# Exploring a minibinder's interface, mutation by mutation

The target is an anti-sigma factor antagonist from Gammaproteobacteria.

Target sequence: MKPMMYTLNNWQVVTLTGELDALFVSEHRDVFETLAVRESSVLADLSEVHFIDSSGIGALVFLYKRLKAKNYDLALICDNGQPRELLKLLHIDNTLHCYSSLKEFIMANNE

Starting binder sequence: SSEEEEEKNIEKQMETVKELKKELKKDPSIENLKKIIDLLKALLIVFEFDNPEASENSPEFQEIKEFLEETEKLLKEALQ

A model of the two together, with the target as the first chain:
Amino acid sequence: MKPMMYTLNNWQVVTLTGELDALFVSEHRDVFETLAVRESSVLADLSEVHFIDSSGIGALVFLYKRLKAKNYDLALICDNGQPRELLKLLHIDNTLHCYSSLKEFIMANNE
Amino acid sequence: SSEEEEEKNIEKQMETVKELKKELKKDPSIENLKKIIDLLKALLIVFEFDNPEASENSPEFQEIKEFLEETEKLLKEALQ
Repeated sequence: MKPMMYTLNNWQVVTLTGELDALFVSEHRDVFETLAVRESSVLADLSEVHFIDSSGIGALVFLYKRLKAKNYDLALICDNGQPRELLKLLHIDNTLHCYSSLKEFIMANNE
Repeated sequence: SSEEEEEKNIEKQMETVKELKKELKKDPSIENLKKIIDLLKALLIVFEFDNPEASENSPEFQEIKEFLEETEKLLKEALQ
């Protein structure tokens, strides 16, 4: 399934699904490039992602670095399952903000 | 992040390393070796990400790298 993108409150939201691994990153490199060159902060919605590995982590970190170089942010929606457990095990939330839902993101970033 | 925040981040990440070393000893199967290798690769990425000032010369970073290399050798041998 191809990633869906939409705008919310000046953030670009990208909805990812399935397995965020090396194959996914290679098949959707154009999406990651589009997000990285946008003049917008990005919210990556992982709520329908059931698996992520080091390739997926690398893609997210690389996107973050490119956005931060332009003074934009990357945030994640990740509530449960293997992706949430991996993010906790890695302690990635020291730098990346992780929300449990789109509603939580909206409340924290709207206003 | 501040120097104090980096020290806390590193401590948490090294707790994860200790857990993975214990897991490897308990279950050195090919499946678990592959899982631990991937976790260590992800951990190196996040370590540099969270601790930019420390990562290049950090003994903790080197410990993670060495554990990854040792585990990769174990997997290679198990697949032969």

All structures and binding effects described here are computed, not measured.

## Candidate 1: D50Q

D50, on the binder's second helix, hydrogen-bonds to target N94 and T95. Does the D50Q variant weaken or strengthen the association with the target?

Result: It is predicted to strengthen it, and becomes the running best. Q50 keeps the bond to target T95 and trades N94 for the backbone of H91, while binder T16 also gains a bond to H91. Glutamine probably helps because it reaches farther and, unlike aspartate, can donate hydrogen bonds.

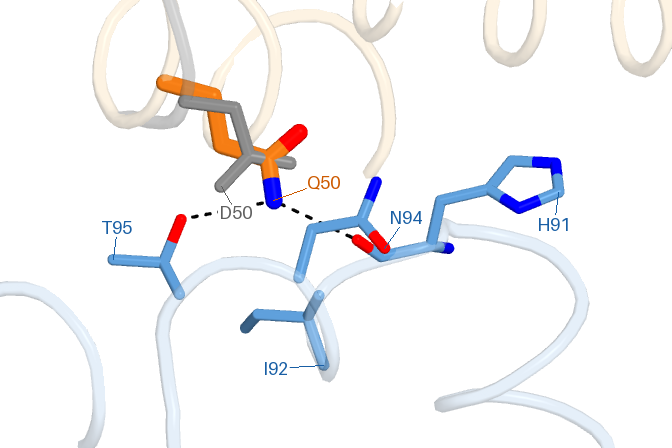
D50Q beside target H91, N94 and T95, with the old side chain gray, the new one orange and target residues blue. Throughout, dashed lines are the polar contacts of just the one model drawn; the text goes by what most predictions agree on, which may be fewer bonds.

## Candidate 2: N9E, E19Q, K41L, I45V

On the binder's first helix, N9 hydrogen-bonds to target N94 and E19 grazes target L89. On the second, K41 brushes target S54 and I45 covers target G58 and V61. Is this variant a weaker or stronger partner?

Result: Much weaker, it appears from the prediction. V45 loses target G58, and E9 loses the hydrogen bond. Either loss could contribute.

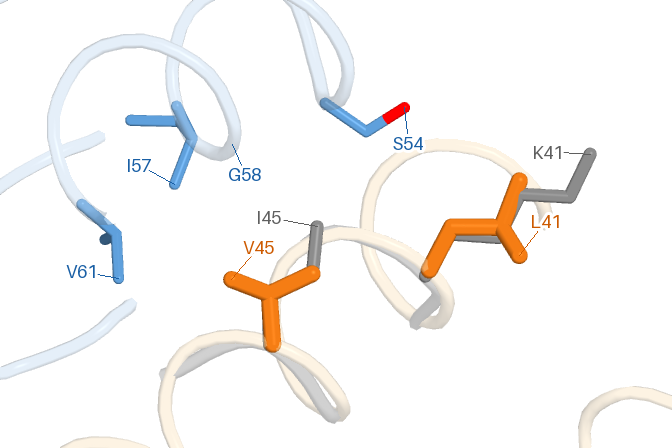
I45V and K41L with target S54, I57, G58 and V61.

## Candidate 3: E19Q, L43I, I45M, F49M

Binder E19 and I45 change alongside L43, which rests on target L90, and F49, which meets target V61, Y64, I92, T95 and L96. Is this variant worse at binding than the running best?

Result: No, it is predicted to be about equivalent, and is set aside. Contacts with target L90 and L96 fade, but binder E48 gains a salt bridge to target K65. Gains may offset losses.

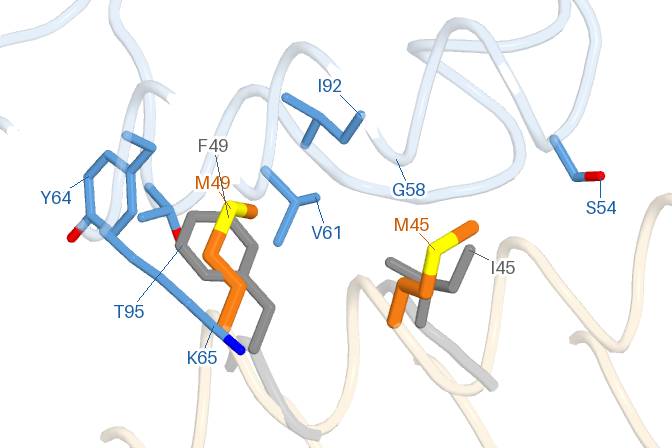
F49M and I45M with target S54, G58, V61, Y64, I92 and T95.

## Candidate 4: N9Y, K12Q, L39I, F49L

Binder N9 bonds to target N94, K12 to target H91, and L39 touches target L89. Binder F49 covers the patch around target Y64. Would this variant outcompete the running best?

Result: Yes, the prediction suggests it would, so all four mutations join D50Q in the running best. Binder Q12 and Q50 gain hydrogen bonds to target N94, against which Y9 now rests. I39 adds target L86, and L49 exchanges target I92 and L96 for K65. Richer hydrogen bonding and a better fit may both help, but no mutation can be credited alone.

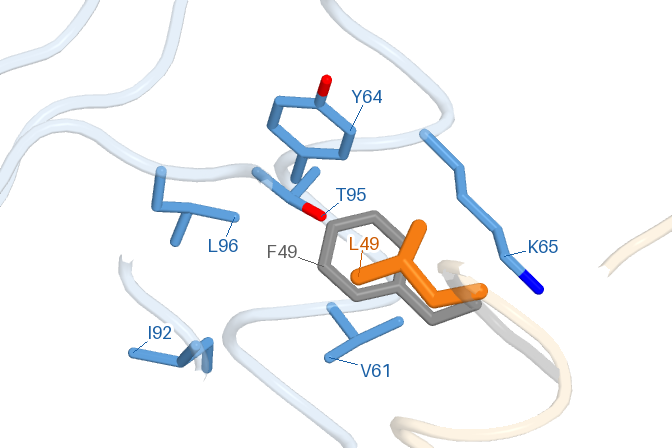
F49L with target V61, Y64, K65, I92, T95 and L96.

## Candidate 5: A42F

A42, on the binder's second helix, nestles against target S54, I57 and L90. True or false: with A42F, the binder no longer binds as well as the running best.

Result: True, predicted binding is far poorer, and no reliable bound arrangement emerges. A space that suits a methyl group probably cannot hold an aromatic ring.

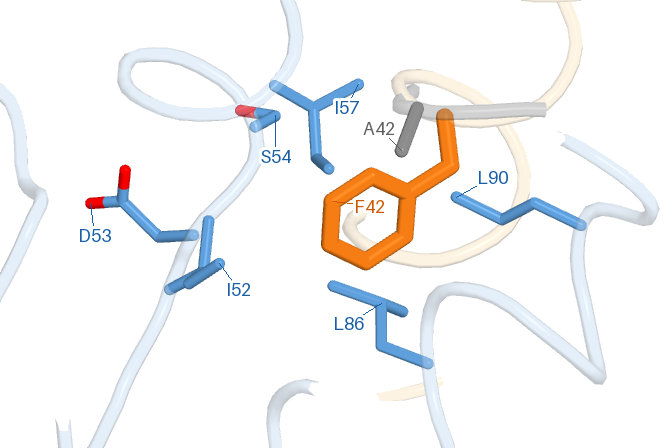
A42F with target S54, I57, L86 and L90.

## Candidate 6: D38S, L43W, I45Q, Q50Y

Binder D38 hydrogen-bonds to target S54, and Q50 to target H91, N94 and T95. Between them, binder L43 and I45 supply nonpolar packing. What happens to binding in this variant?

Result: It is predicted to fall sharply. S38 loses its bonds, Q45 loses target V61, and Y50 bonds only to target T95. Binder Q12 loses its bonds too, suggesting that the polar network unravels.

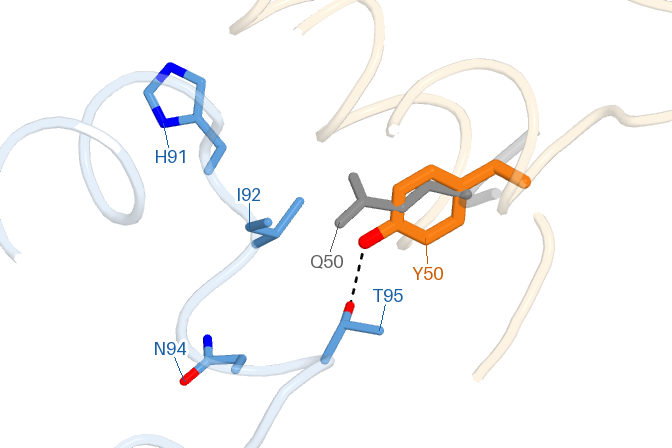
Q50Y with target H91, I92, N94 and T95.

## Candidate 7: Q12V, E19Q, A42R, L49M

Binder Q12 bonds to target H91 and N94, E19 is peripheral, A42 faces target I57, and L49 meets target Y64. Does this variant weaken or strengthen the association?

Result: It weakens it greatly in the prediction, leaving the binder's placement uncertain. Given A42F, crowding by arginine is a reasonable suspect.

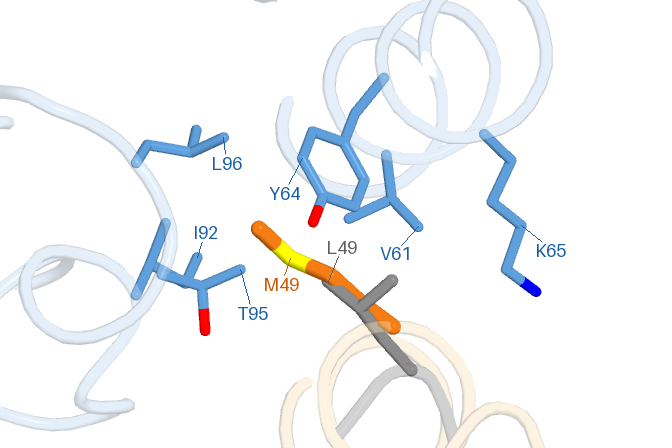
L49M with target V61, Y64, K65 and T95.

## Candidate 8: K41T

Binder K41 only skims target S54. Is the K41T variant a weaker or stronger partner?

Result: Apparently neither, as modelled, so lysine stays. T41 sits more snugly against target S54, but this edge contact seems to add little.

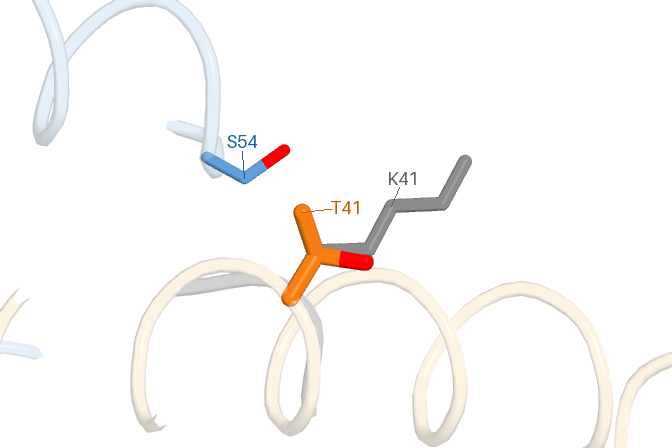
K41T with target S54.

## Candidate 9: Y9F

Binder Y9 leans on target N94. Is the Y9F variant worse at binding than the running best?

Result: No, it is computed to be roughly equivalent, and tyrosine stays. F9 makes the same contact, so the hydroxyl looks dispensable.

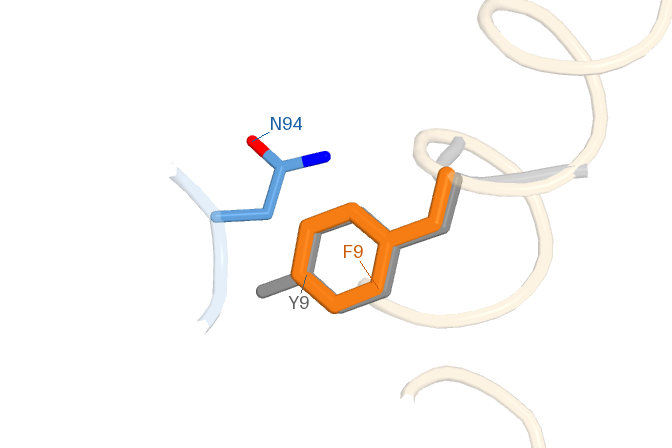
Y9F with target N94.

## Candidate 10: Y9I, D38E, A42L, L43Y

Binder Y9 touches target N94, D38 bonds to target S54, and A42 and L43 share target L90. Would this variant outcompete the running best?

Result: No, it is expected to lose by a wide margin. E38 keeps its bonds and L42 adds target L86, but binder Y43 and Q12 lose their contacts. The larger side chains may shift the helices out of position.

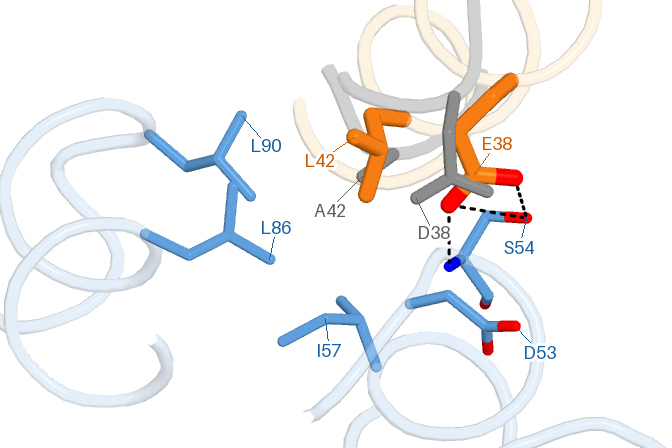
A42L and D38E with target D53, S54, I57, L86 and L90.

## Candidate 11: I10A, M14L, T16V, K26A

Of these first-helix binder residues, only T16 makes steady contact, hydrogen-bonding to target H91 and the L89 backbone. True or false: this variant no longer binds as well as the running best.

Result: False; predicted binding is about the same, and the running best stands. V16 forfeits those bonds but still rests on target L89, so shape may matter more here than the hydroxyl.

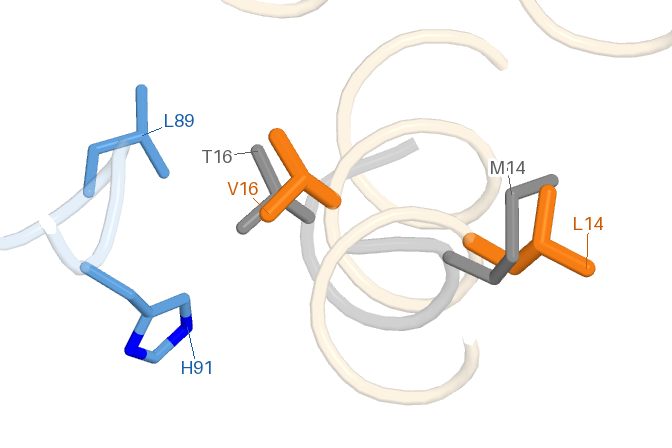
T16V and M14L with target L89 and H91.

## Candidate 12: T16P, L20R, D38Y, Q50M

Binder T16 and L20 lie by target L89, D38 bonds to target S54, and Q50 to target H91, N94 and T95. What happens to binding?

Result: Computed binding drops steeply. Y38 turns to target Q82 and L86, and M50 makes only glancing contacts. Losing both sets of hydrogen bonds probably hurts, and proline may distort the first helix.

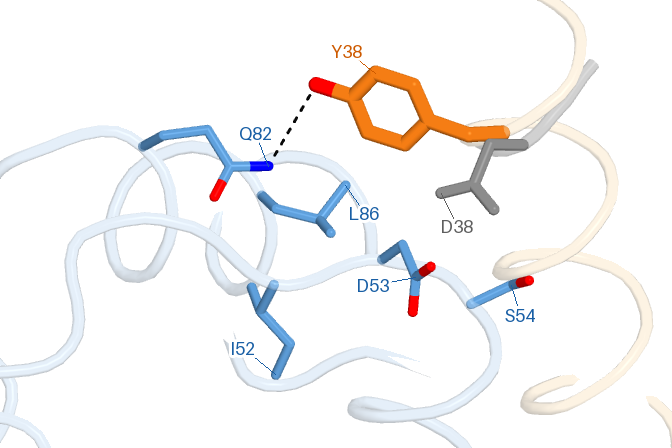
D38Y with target D53, S54, Q82 and L86.

## Candidate 13: E19T, D38Y, A42D, L43E

Binder E19 grazes target L89, D38 bonds to target S54, and A42 and L43 cover target L90. Does this variant weaken or strengthen the association?

Result: It is predicted to weaken it severely, with no dependable docking. Burying two carboxylates against a nonpolar surface is probably costly.

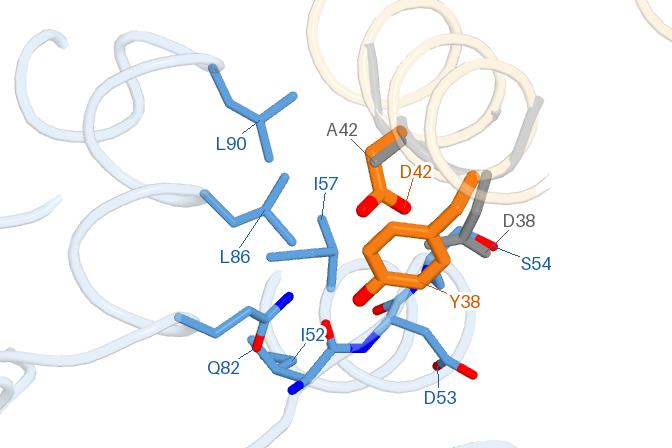
A42D and D38Y, laid onto the earlier design's pose, with target D53, S54, I57 and L90.

## Candidate 14: Y9N

Binder Y9, resting on target N94, reverts to the starting asparagine. Is this variant a weaker or stronger partner?

Result: Apparently neither, by prediction, so Y9 remains. N9 hydrogen-bonds to target N94 while binder Q50 stops doing so. Candidate 4's gain therefore probably comes from its other mutations.

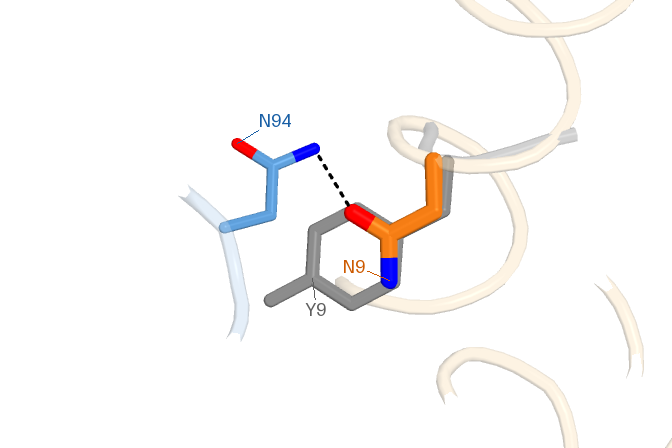
Y9N with target N94.

## Candidate 15: K41M, A42L, L43D, L49F

Binder K41 skims target S54, A42 and L43 meet target L90, and L49 lies against target V61 and Y64. Is this variant worse at binding than the running best?

Result: Yes, far worse as modelled, with no trustworthy complex. Bulk at binder position 42 and charge at 43 are likelier causes than F49, which earlier designs accommodate.

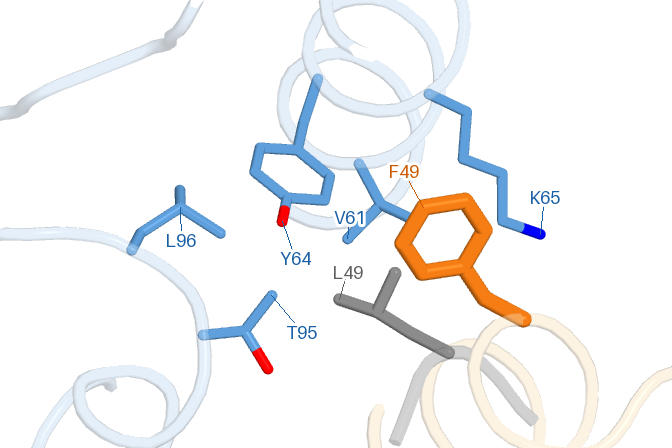
L49F, laid onto the earlier design's pose, with target V61, Y64, K65, T95 and L96.

## Candidate 16: K41R

Binder K41 sits at the rim, near target S54. Would the K41R variant outcompete the running best?

Result: Plausibly not; the predictions look evenly matched, and lysine stays. R41 keeps the charge and the faint contact, which may explain the tie.

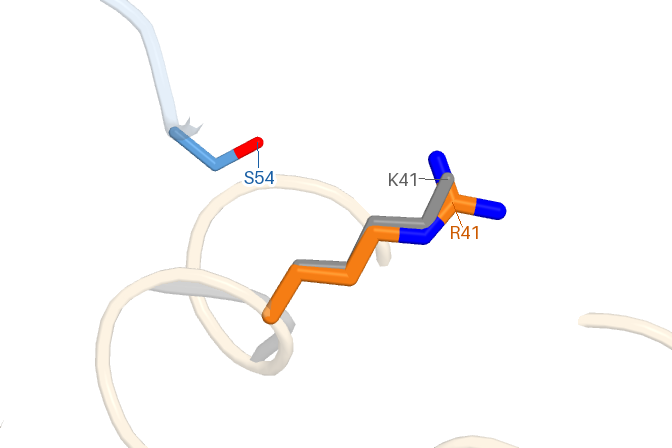
K41R with target S54.

## Candidate 17: Y9F, A42R, I45Q, Q50I

Binder Y9 and Q50 share target N94, A42 touches target I57, and I45 covers target G58 and V61. True or false: this variant no longer binds as well as the running best.

Result: True, it is predicted to bind much less well and cannot be placed reliably. Arginine may crowd the interface, Q45 makes a nonpolar contact polar, and I50's side chain cannot hydrogen-bond.

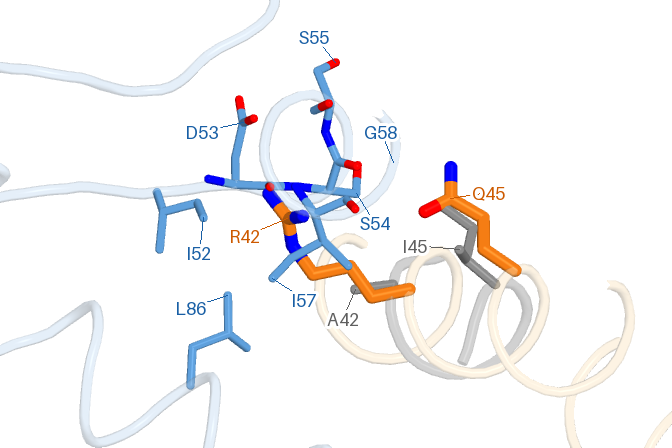
A42R and I45Q, laid onto the earlier design's pose, with target S54, I57, G58 and L86.

## Candidate 18: Y9F, L20E, A42E, V46E

Binder Y9 touches target N94, L20 brushes target L89, and A42 and V46 press against target L90. What happens to binding?

Result: Predicted binding falls heavily, and the contacts are too uncertain to read. Glutamates facing target L90 would probably shed water without finding a compensating charge.

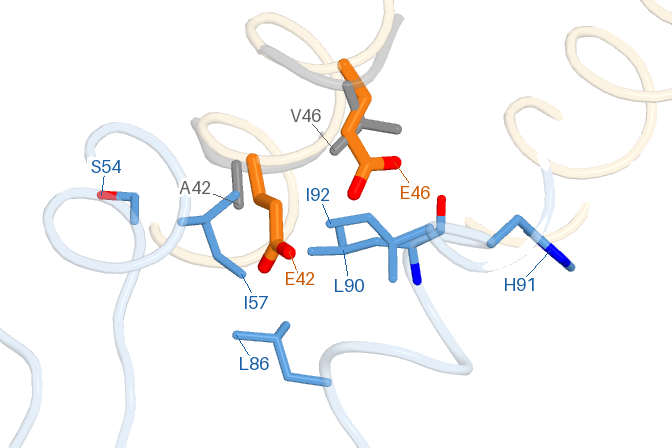
A42E and V46E, laid onto the earlier design's pose, with target I57, L86, L90 and I92.

## The final design

Candidate 4 is the overall best. It carries N9Y, K12Q, L39I, F49L and D50Q, has a confidently modelled interface, and is predicted to bind far better than the start.

Final sequence: SSEEEEEKYIEQQMETVKELKKELKKDPSIENLKKIIDILKALLIVFELQNPEASENSPEFQEIKEFLEETEKLLKEALQ

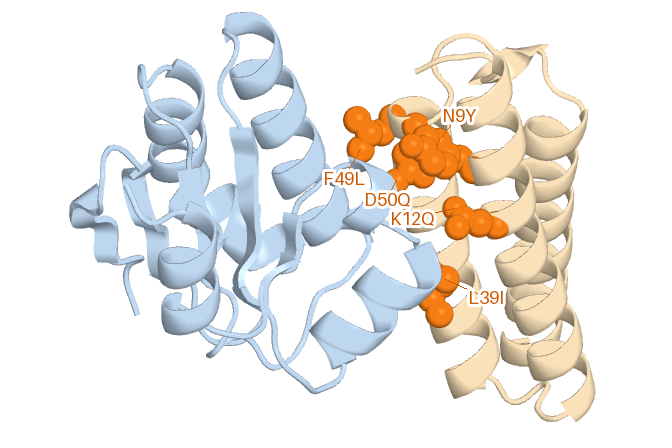
The final complex, with the target pale blue, the binder pale orange and side chains that differ from the start as orange spheres.

## What this target wants from a binder

The predictions favor a nonpolar face on the binder's second helix. I39, L43 and V46 cover the patch formed by target L86, L89 and L90, while binder I45 and L49 cover target G58, V61 and Y64. At the center, binder position 42 favors alanine: every candidate that enlarges it fares far worse, although only A42F isolates the effect.

Around this face, the predictions favor hydrogen-bonding side chains. Binder Q50 has the most direct support. Binder Q12, facing target H91 and N94, and binder D38, facing target S54, also look useful, but are only tested alongside other mutations. Binder positions 9 and 41 tolerate several side chains, and 16 accepts valine.

The changes to avoid, by these predictions, are bulk at binder position 42, charge at 42, 43 or 46, and replacements that break the hydrogen bonds at 38 and 50.